Biochemist: An exposed tyrosine on a short helix marks this site on 30S ribosomal protein S25e from Thermoprotei. Around it lie a second tyrosine on a strand and arginine-bearing loops.

The target sequence is: MSRRREKGESVELPPDVPRELFEKLRRDVGKGALRALTPYSLAQEYGIKISTAKKLLREAARHGLLELYSGGRRTPIYLARKK

The starting 90-residue minibinder is: SLKEAIDSVPDKEVVANGGLSDKAIDALADGVVAEFPGHSKEDIAAELAKFPADEAARMVKDIKARTGGELSEQEAFEFIIQAYIDMITS

Modelled complex:
Amino acid sequence: MSRRREKGESVELPPDVPRELFEKLRRDVGKGALRALTPYSLAQEYGIKISTAKKLLREAARHGLLELYSGGRRTPIYLARKK
Amino acid sequence: SLKEAIDSVPDKEVVANGGLSDKAIDALADGVVAEFPGHSKEDIAAELAKFPADEAARMVKDIKARTGGELSEQEAFEFIIQAYIDMITS
């Protein structure tokens, strides 16, 4: 029974991206609690290092949860992608 | 704190002046060096003086539109400052 889903869906996080934090981010974005983020704002919100926040945001964008907004080269901001 | 400094930068004043005021730069630089100890206040202030106010004004409108108006212009502006600080401290 099983459902092939147990193998395919969850293998896409790099080992240096904490799965619990990624799942928390998915939930917070999905329920509309976080609509725009920078590495600084996520680090403050979750009490984590900015380097960890950067990795989480990059992976969230890769998974389609966030969209990287770069209105020039200077100020990347991640915006929530509501379905 | 850096967050308090960012939250007190008025978007309309920055747009009207074409840049961050000297007062805003001083407060932001103090906040940045307190949170990122490997940087000099003088170097951070010089980078903040280059803040691209006209580009930021266009980004505020675009971000507000993309978020369905759920962010105010001031809130969008604060995220742009945060992103700029992240870039110059990287």

What kind of evidence do we have?

Structural biologist: All the structures and outcomes are computed predictions, untested by experiment.

Biochemist: The first candidate has Ala83Asp and Met87Glu in the binder's last helix. How does it fare?

Structural biologist: It ranks worse. Ala83 originally rests against the target's Thr75 and Ile77, and Met87 against its Arg74. The mutant cannot be placed reliably, but a charge beside nonpolar Ile77 may be costly.

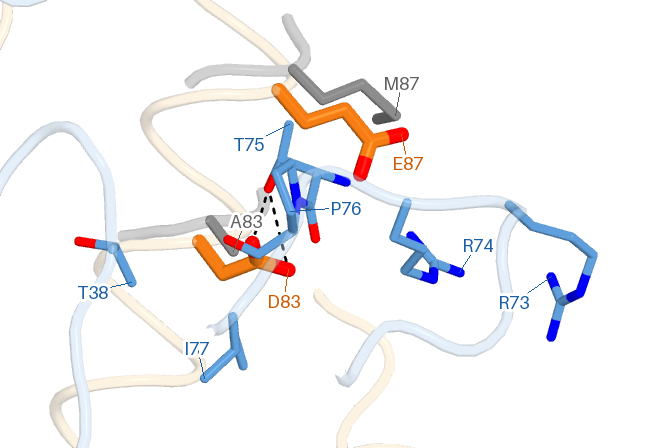
Ala83Asp and Met87Glu near target Arg74, Thr75 and Ile77, with old side chains gray, new ones orange and target residues blue. Only one of the repeated predictions is pictured each time, with dashes for its possible hydrogen bonds; the discussion ignores those that don't recur across predictions.

Biochemist: What about Lys3Arg, Tyr84Phe and Asp86Glu?

Structural biologist: The ranking hardly moves. Glu86 forms a salt bridge with target Lys54, and binder Glu35 gains a hydrogen bond to target Tyr40. However, position 3 loses its backbone hydrogen bond to that tyrosine, and Phe84 leaves target Thr75. Gains and losses may cancel.

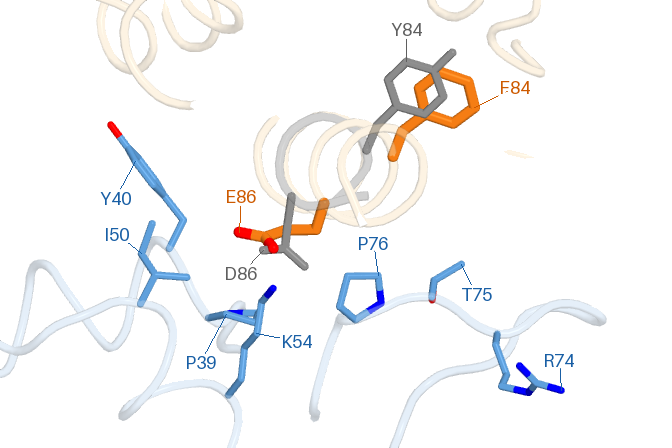
Asp86Glu and Tyr84Phe near target Pro39, Lys54 and Thr75.

Biochemist: And Ile6Val with Arg66Ser?

Structural biologist: Predicted affinity is lower, and the binding mode is uncertain. Ile6 only grazes target Tyr40, whereas Arg66 pairs with the target's Glu67 and lies across its Tyr69 and Leu79. Serine lacks that charge and reach, making it the likelier cause.

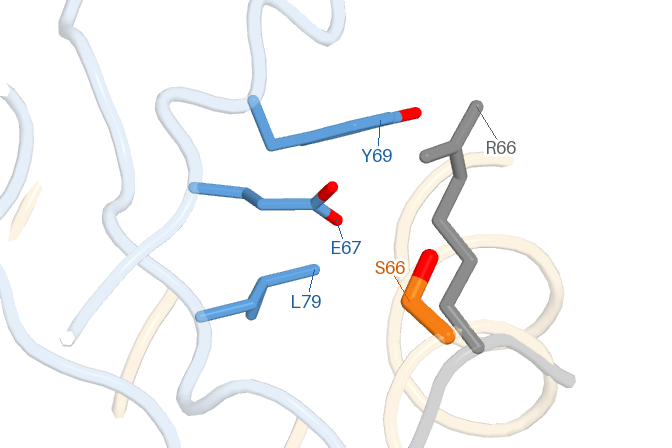
Arg66Ser near target Glu67, Tyr69 and Leu79.

Biochemist: How do Leu2Ile and Ile63Val compare?

Structural biologist: They come out behind in the prediction. Leu2 and Ile63 cover the target's Tyr40 and Tyr69, respectively. Altered branching or a shorter side chain could loosen the fit against these rings, though there is no dependable structure to show it.

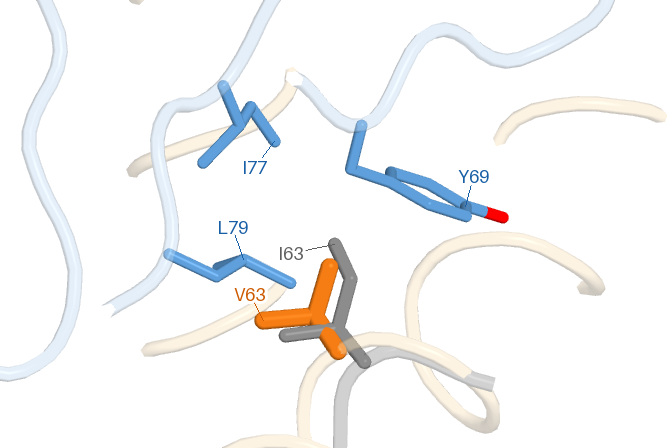
Ile63Val near target Tyr69, Ile77 and Leu79.

Biochemist: Suppose Leu2Ala comes with Met87Trp?

Structural biologist: That candidate is predicted to bind more weakly, with no clear placement. Alanine offers target Tyr40 less surface than leucine, while a rigid indole replaces the flexible methionine against target Arg74. Either could be responsible.

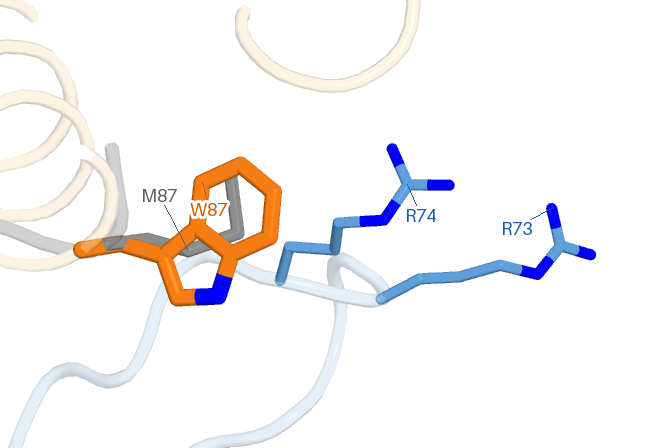
Met87Trp near target Arg73 and Arg74.

Biochemist: What happens with Glu35Tyr, Ala83Ile and Tyr84Ile?

Structural biologist: It ranks worse, and the complex is poorly defined. Glu35 starts at the fringe of target Tyr40 and Gln44, while Ala83 and Tyr84 both meet target Thr75. Adjacent beta-branched residues might crowd that loop or strain the binder's helix.

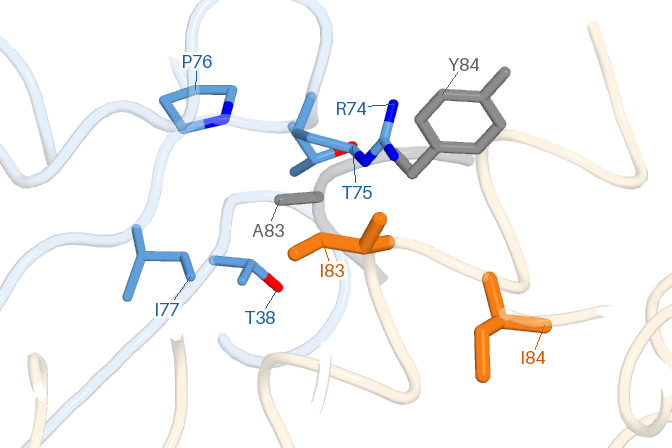
Ala83Ile and Tyr84Ile near target Thr75, Pro76 and Ile77.

Biochemist: And Ile80Leu, Ala83Lys and Asp86Ser?

Structural biologist: Together they are predicted to diminish binding. The original residues contact the target's Ile77, Thr75 and Pro39, and their replacements have no trustworthy position. A long, charged lysine may fit poorly where alanine sits.

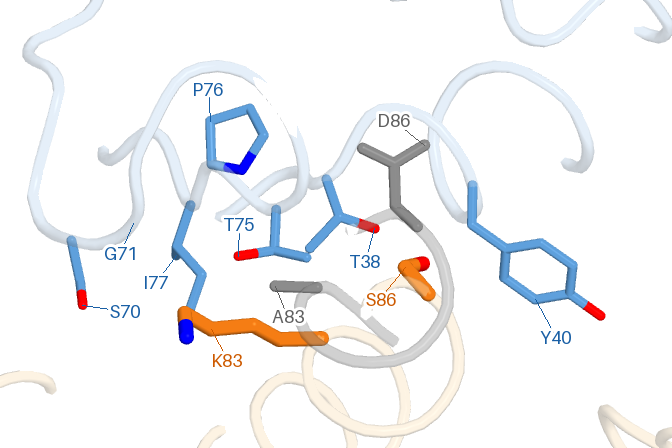
Ala83Lys and Asp86Ser near target Thr38, Thr75 and Ile77.

Biochemist: What do Thr67Met and Phe79Leu do?

Structural biologist: Predicted affinity is much higher, and this becomes the working design. Thr67, in the binder's fifth helix, only skims the target's Arg35 and Leu79, but methionine settles against both. At binder position 79, phenylalanine meets target Ala36, while leucine also engages Leu37 and Thr38. Binder Glu35 gains a hydrogen bond to target Tyr40 too. Better nonpolar fit probably helps, though the mutations' shares are unknown.

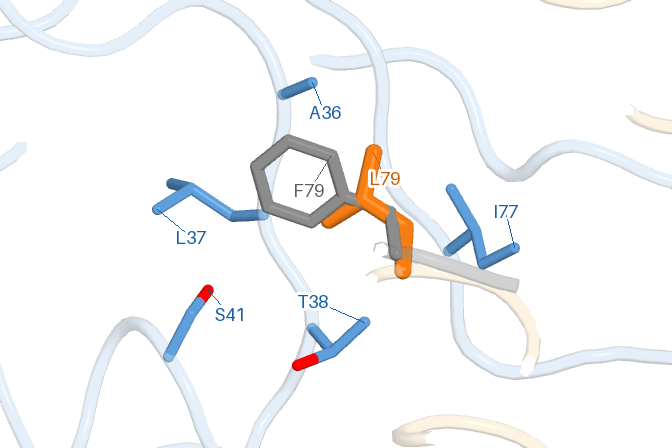
Phe79Leu near target Ala36, Leu37 and Thr38.

Biochemist: On that background, what about Ala83Ser, Asp86Met and Met87His?

Structural biologist: This ranks better, so all three carry forward. Ser83 keeps alanine's contact with target Ile77 and adds a hydrogen bond to the Thr75 backbone. Position 86 trades the working design's salt bridge to target Lys54 for methionine contacts with Pro39, Tyr40 and Thr75. His87 stays peripheral, and binder Glu55 now pairs with target Arg74. Burying nonpolar surface may outweigh the lost charge pair.

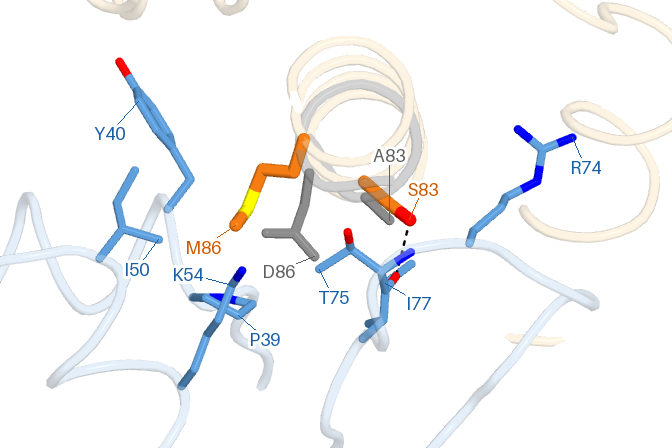
Asp86Met and Ala83Ser near target Pro39, Tyr40, Thr75 and Ile77.

Biochemist: How about Lys50Glu, Glu73Asp and Gln82Ser?

Structural biologist: The candidate falls far behind in the prediction. Binder positions 50 and 73 make no lasting target contact. Ser82 keeps glutamine's hydrogen bond to target Thr38 but loses its snug fit against Thr38 and Tyr40. Target Arg35 also switches its salt bridge from binder Glu70 to Glu75.

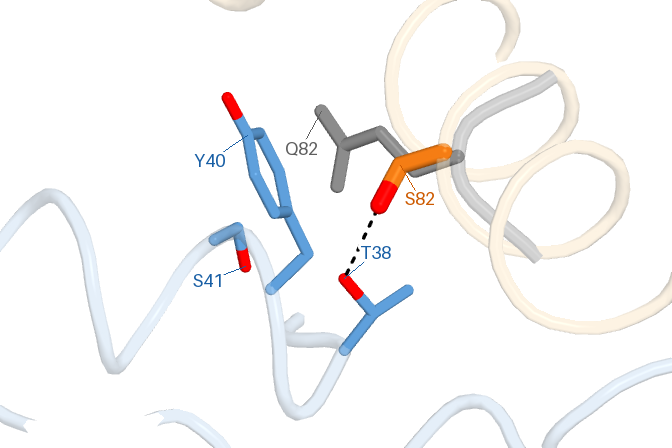
Gln82Ser near target Thr38, Tyr40 and Ser41.

Biochemist: And Gln82Ser paired with Asp11Tyr?

Structural biologist: It ranks worse. Position 11 stays off the interface, Ser82 again retains only its hydrogen bond, and binder Leu79 leaves target Ile77. Two setbacks sharing this mutation suggest that glutamine's length matters, although neither isolates it.

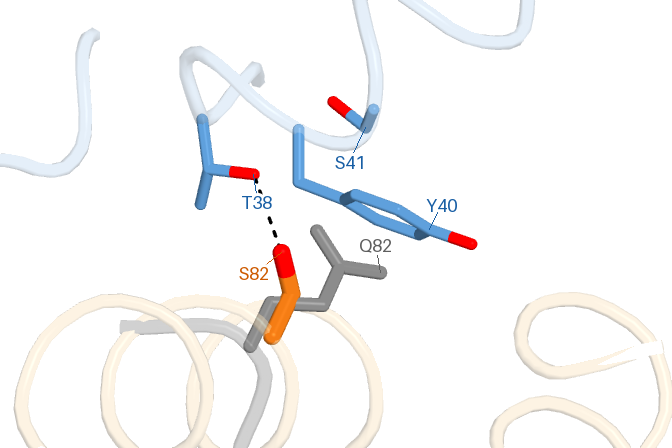
Gln82Ser beside target Thr38 and Tyr40.

Biochemist: What comes of Ile63Leu with Glu78Gln?

Structural biologist: Predicted affinity is about the same, so neither is kept. Leu63 preserves the contact with target Tyr69 and also reaches target Leu79, while position 78 stays clear. A nonpolar side chain of equal size seems acceptable here.

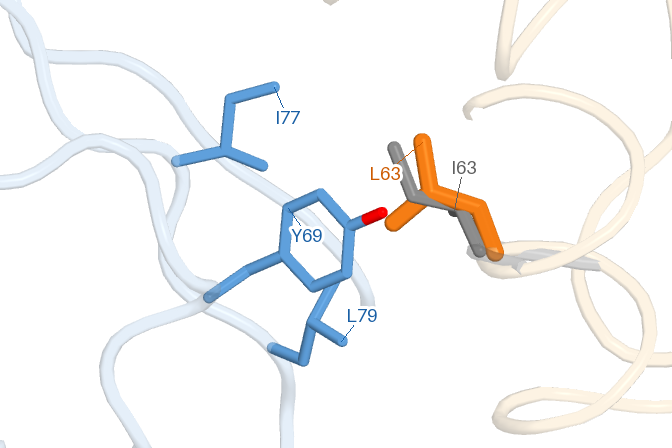
Ile63Leu near target Tyr69, Ile77 and Leu79.

Biochemist: And Ala27Arg, Lys50Glu and Ala76Ile?

Structural biologist: The ranking is essentially unchanged. None engages the target before or after. Binder Leu71 and Leu79 lose contact with target Ala36 and Ile77, respectively, at no evident net cost.

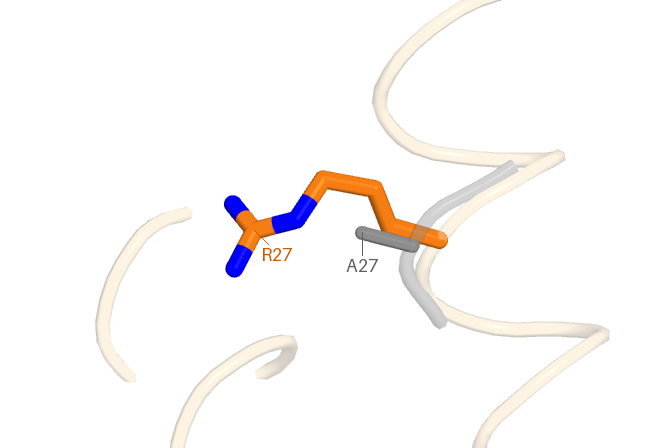
Ala27Arg, with no target residue close enough to draw.

Biochemist: What about two tryptophans, Asp62Trp and Tyr84Trp?

Structural biologist: They are predicted to diminish binding sharply. Trp62 spreads over the target's Glu67, Tyr69 and Leu79 but loses aspartate's hydrogen bond to Tyr69. Trp84 only brushes target Arg74, which tyrosine lies against. Binder Arg66 also leaves Tyr69, and Ser83 and Met86 lose their hold on target Thr75. The bulky rings may displace their neighbors.

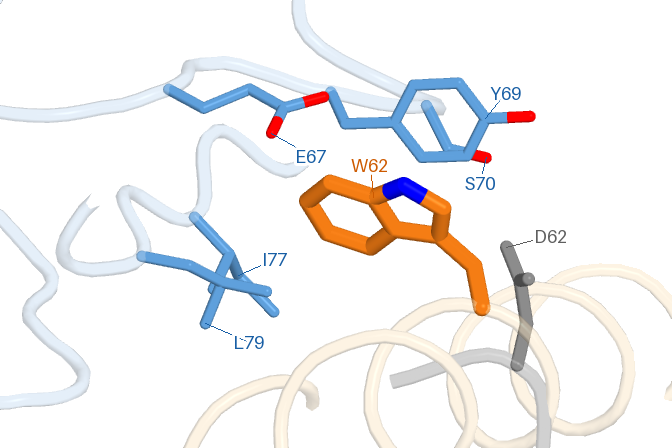
Asp62Trp near target Glu67, Tyr69 and Leu79.

Biochemist: How do Pro52Gly and Glu70Met, both in binder loops, fare?

Structural biologist: They come out level, and the working design stays. Gly52 loses proline's faint contact with target Arg74. Met70 replaces a salt bridge to target Arg35 with side-chain contact and a backbone hydrogen bond. Binder Glu75 takes over the charge pairing, and Arg66 gains a backbone hydrogen bond with target Lys82, which may compensate.

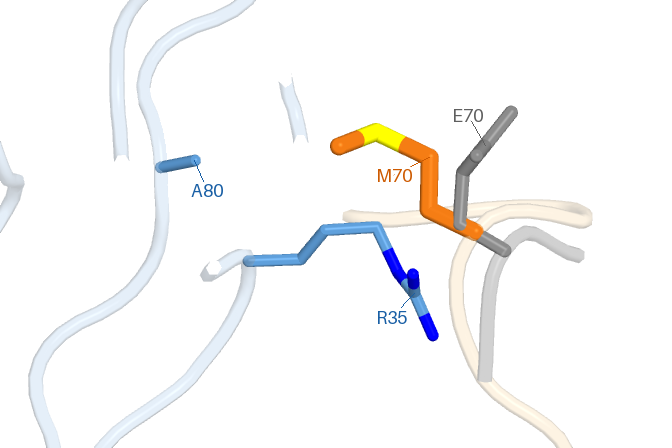
Glu70Met near target Arg35 and Ala80.

Biochemist: And Met59Phe with Ile80Gln?

Structural biologist: That pair is predicted to bind more weakly. Phe59 presses against target Tyr69 and Ile77, which methionine only grazes, but binder Ile63 loses Tyr69, perhaps crowded out. Position 80 remains marginal to Ile77, so any cost of its new polarity isn't apparent from the contacts.

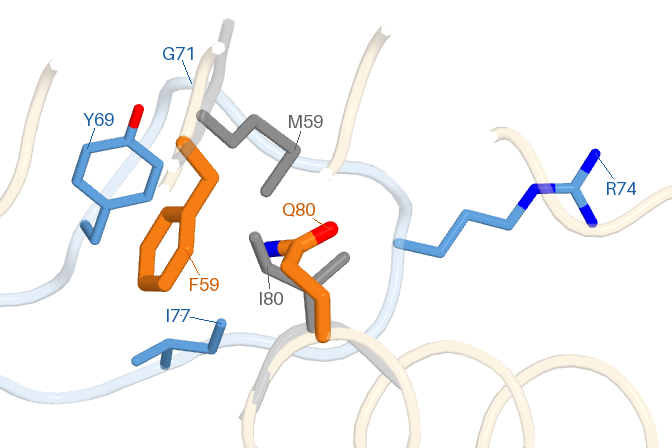
Met59Phe and Ile80Gln near target Tyr69 and Ile77.

Biochemist: What about Asp11Tyr with Met67Val?

Structural biologist: It comes out ahead in the prediction, and both are kept. Tyr11 remains away from the target. Val67 keeps methionine's contact with target Arg35 but loses target Leu79, and binder Leu79 loses target Ile77. These contacts don't explain the gain.

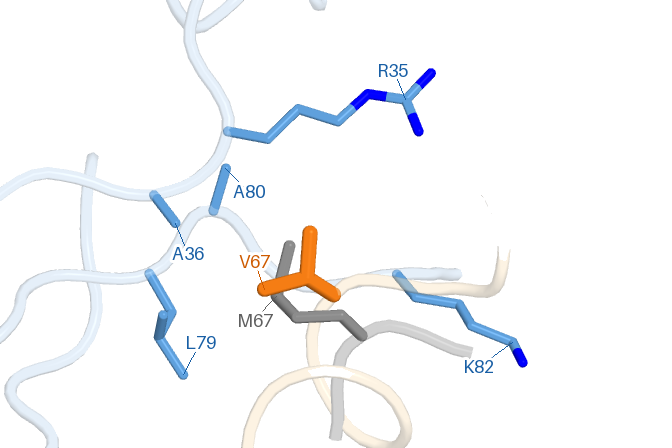
Met67Val near target Arg35, Ala36 and Leu79.

Biochemist: Which design is best overall?

Structural biologist: That last candidate, which ranks far better than the start and has a confidently predicted interface. Its net mutations are Asp11Tyr, Thr67Val, Phe79Leu, Ala83Ser, Asp86Met and Met87His.

Its sequence is: SLKEAIDSVPYKEVVANGGLSDKAIDALADGVVAEFPGHSKEDIAAELAKFPADEAARMVKDIKARVGGELSEQEAFELIIQSYIMHITS

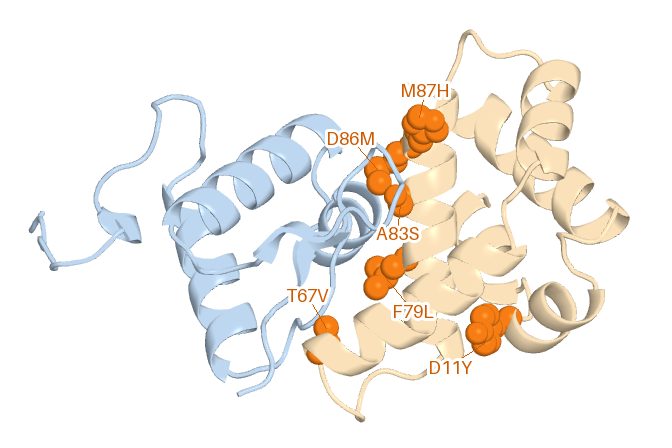
The final complex, with the target pale blue, the binder pale orange and side chains that differ from the start as orange spheres.

Biochemist: So what does this target want from a binder?

Structural biologist: The predictions favor surrounding both target tyrosines. At Tyr40, binder Leu2, Gln82 and Met86 supply close contact, while Lys3 and Glu35 make hydrogen bonds. At Tyr69, they favor hydrogen-bonding Asp62, isoleucine or leucine at 63, and a long, positive Arg66 that also pairs with target Glu67.

The target's stretch from Arg35 to Thr38 suits aliphatic side chains at binder positions 67 and 79, with Gln82 hydrogen-bonding to Thr38. Its Thr75 loop suits a small residue at 83, such as serine, which can bond to the backbone, with His87 alongside against target Arg74.

The predictions argue against charged or bulky residues at binder position 83, shortening 2, 63, 66 or 82, and large aromatics at 59 or 62. Since every candidate combines mutations, these preferences for single positions remain inferences.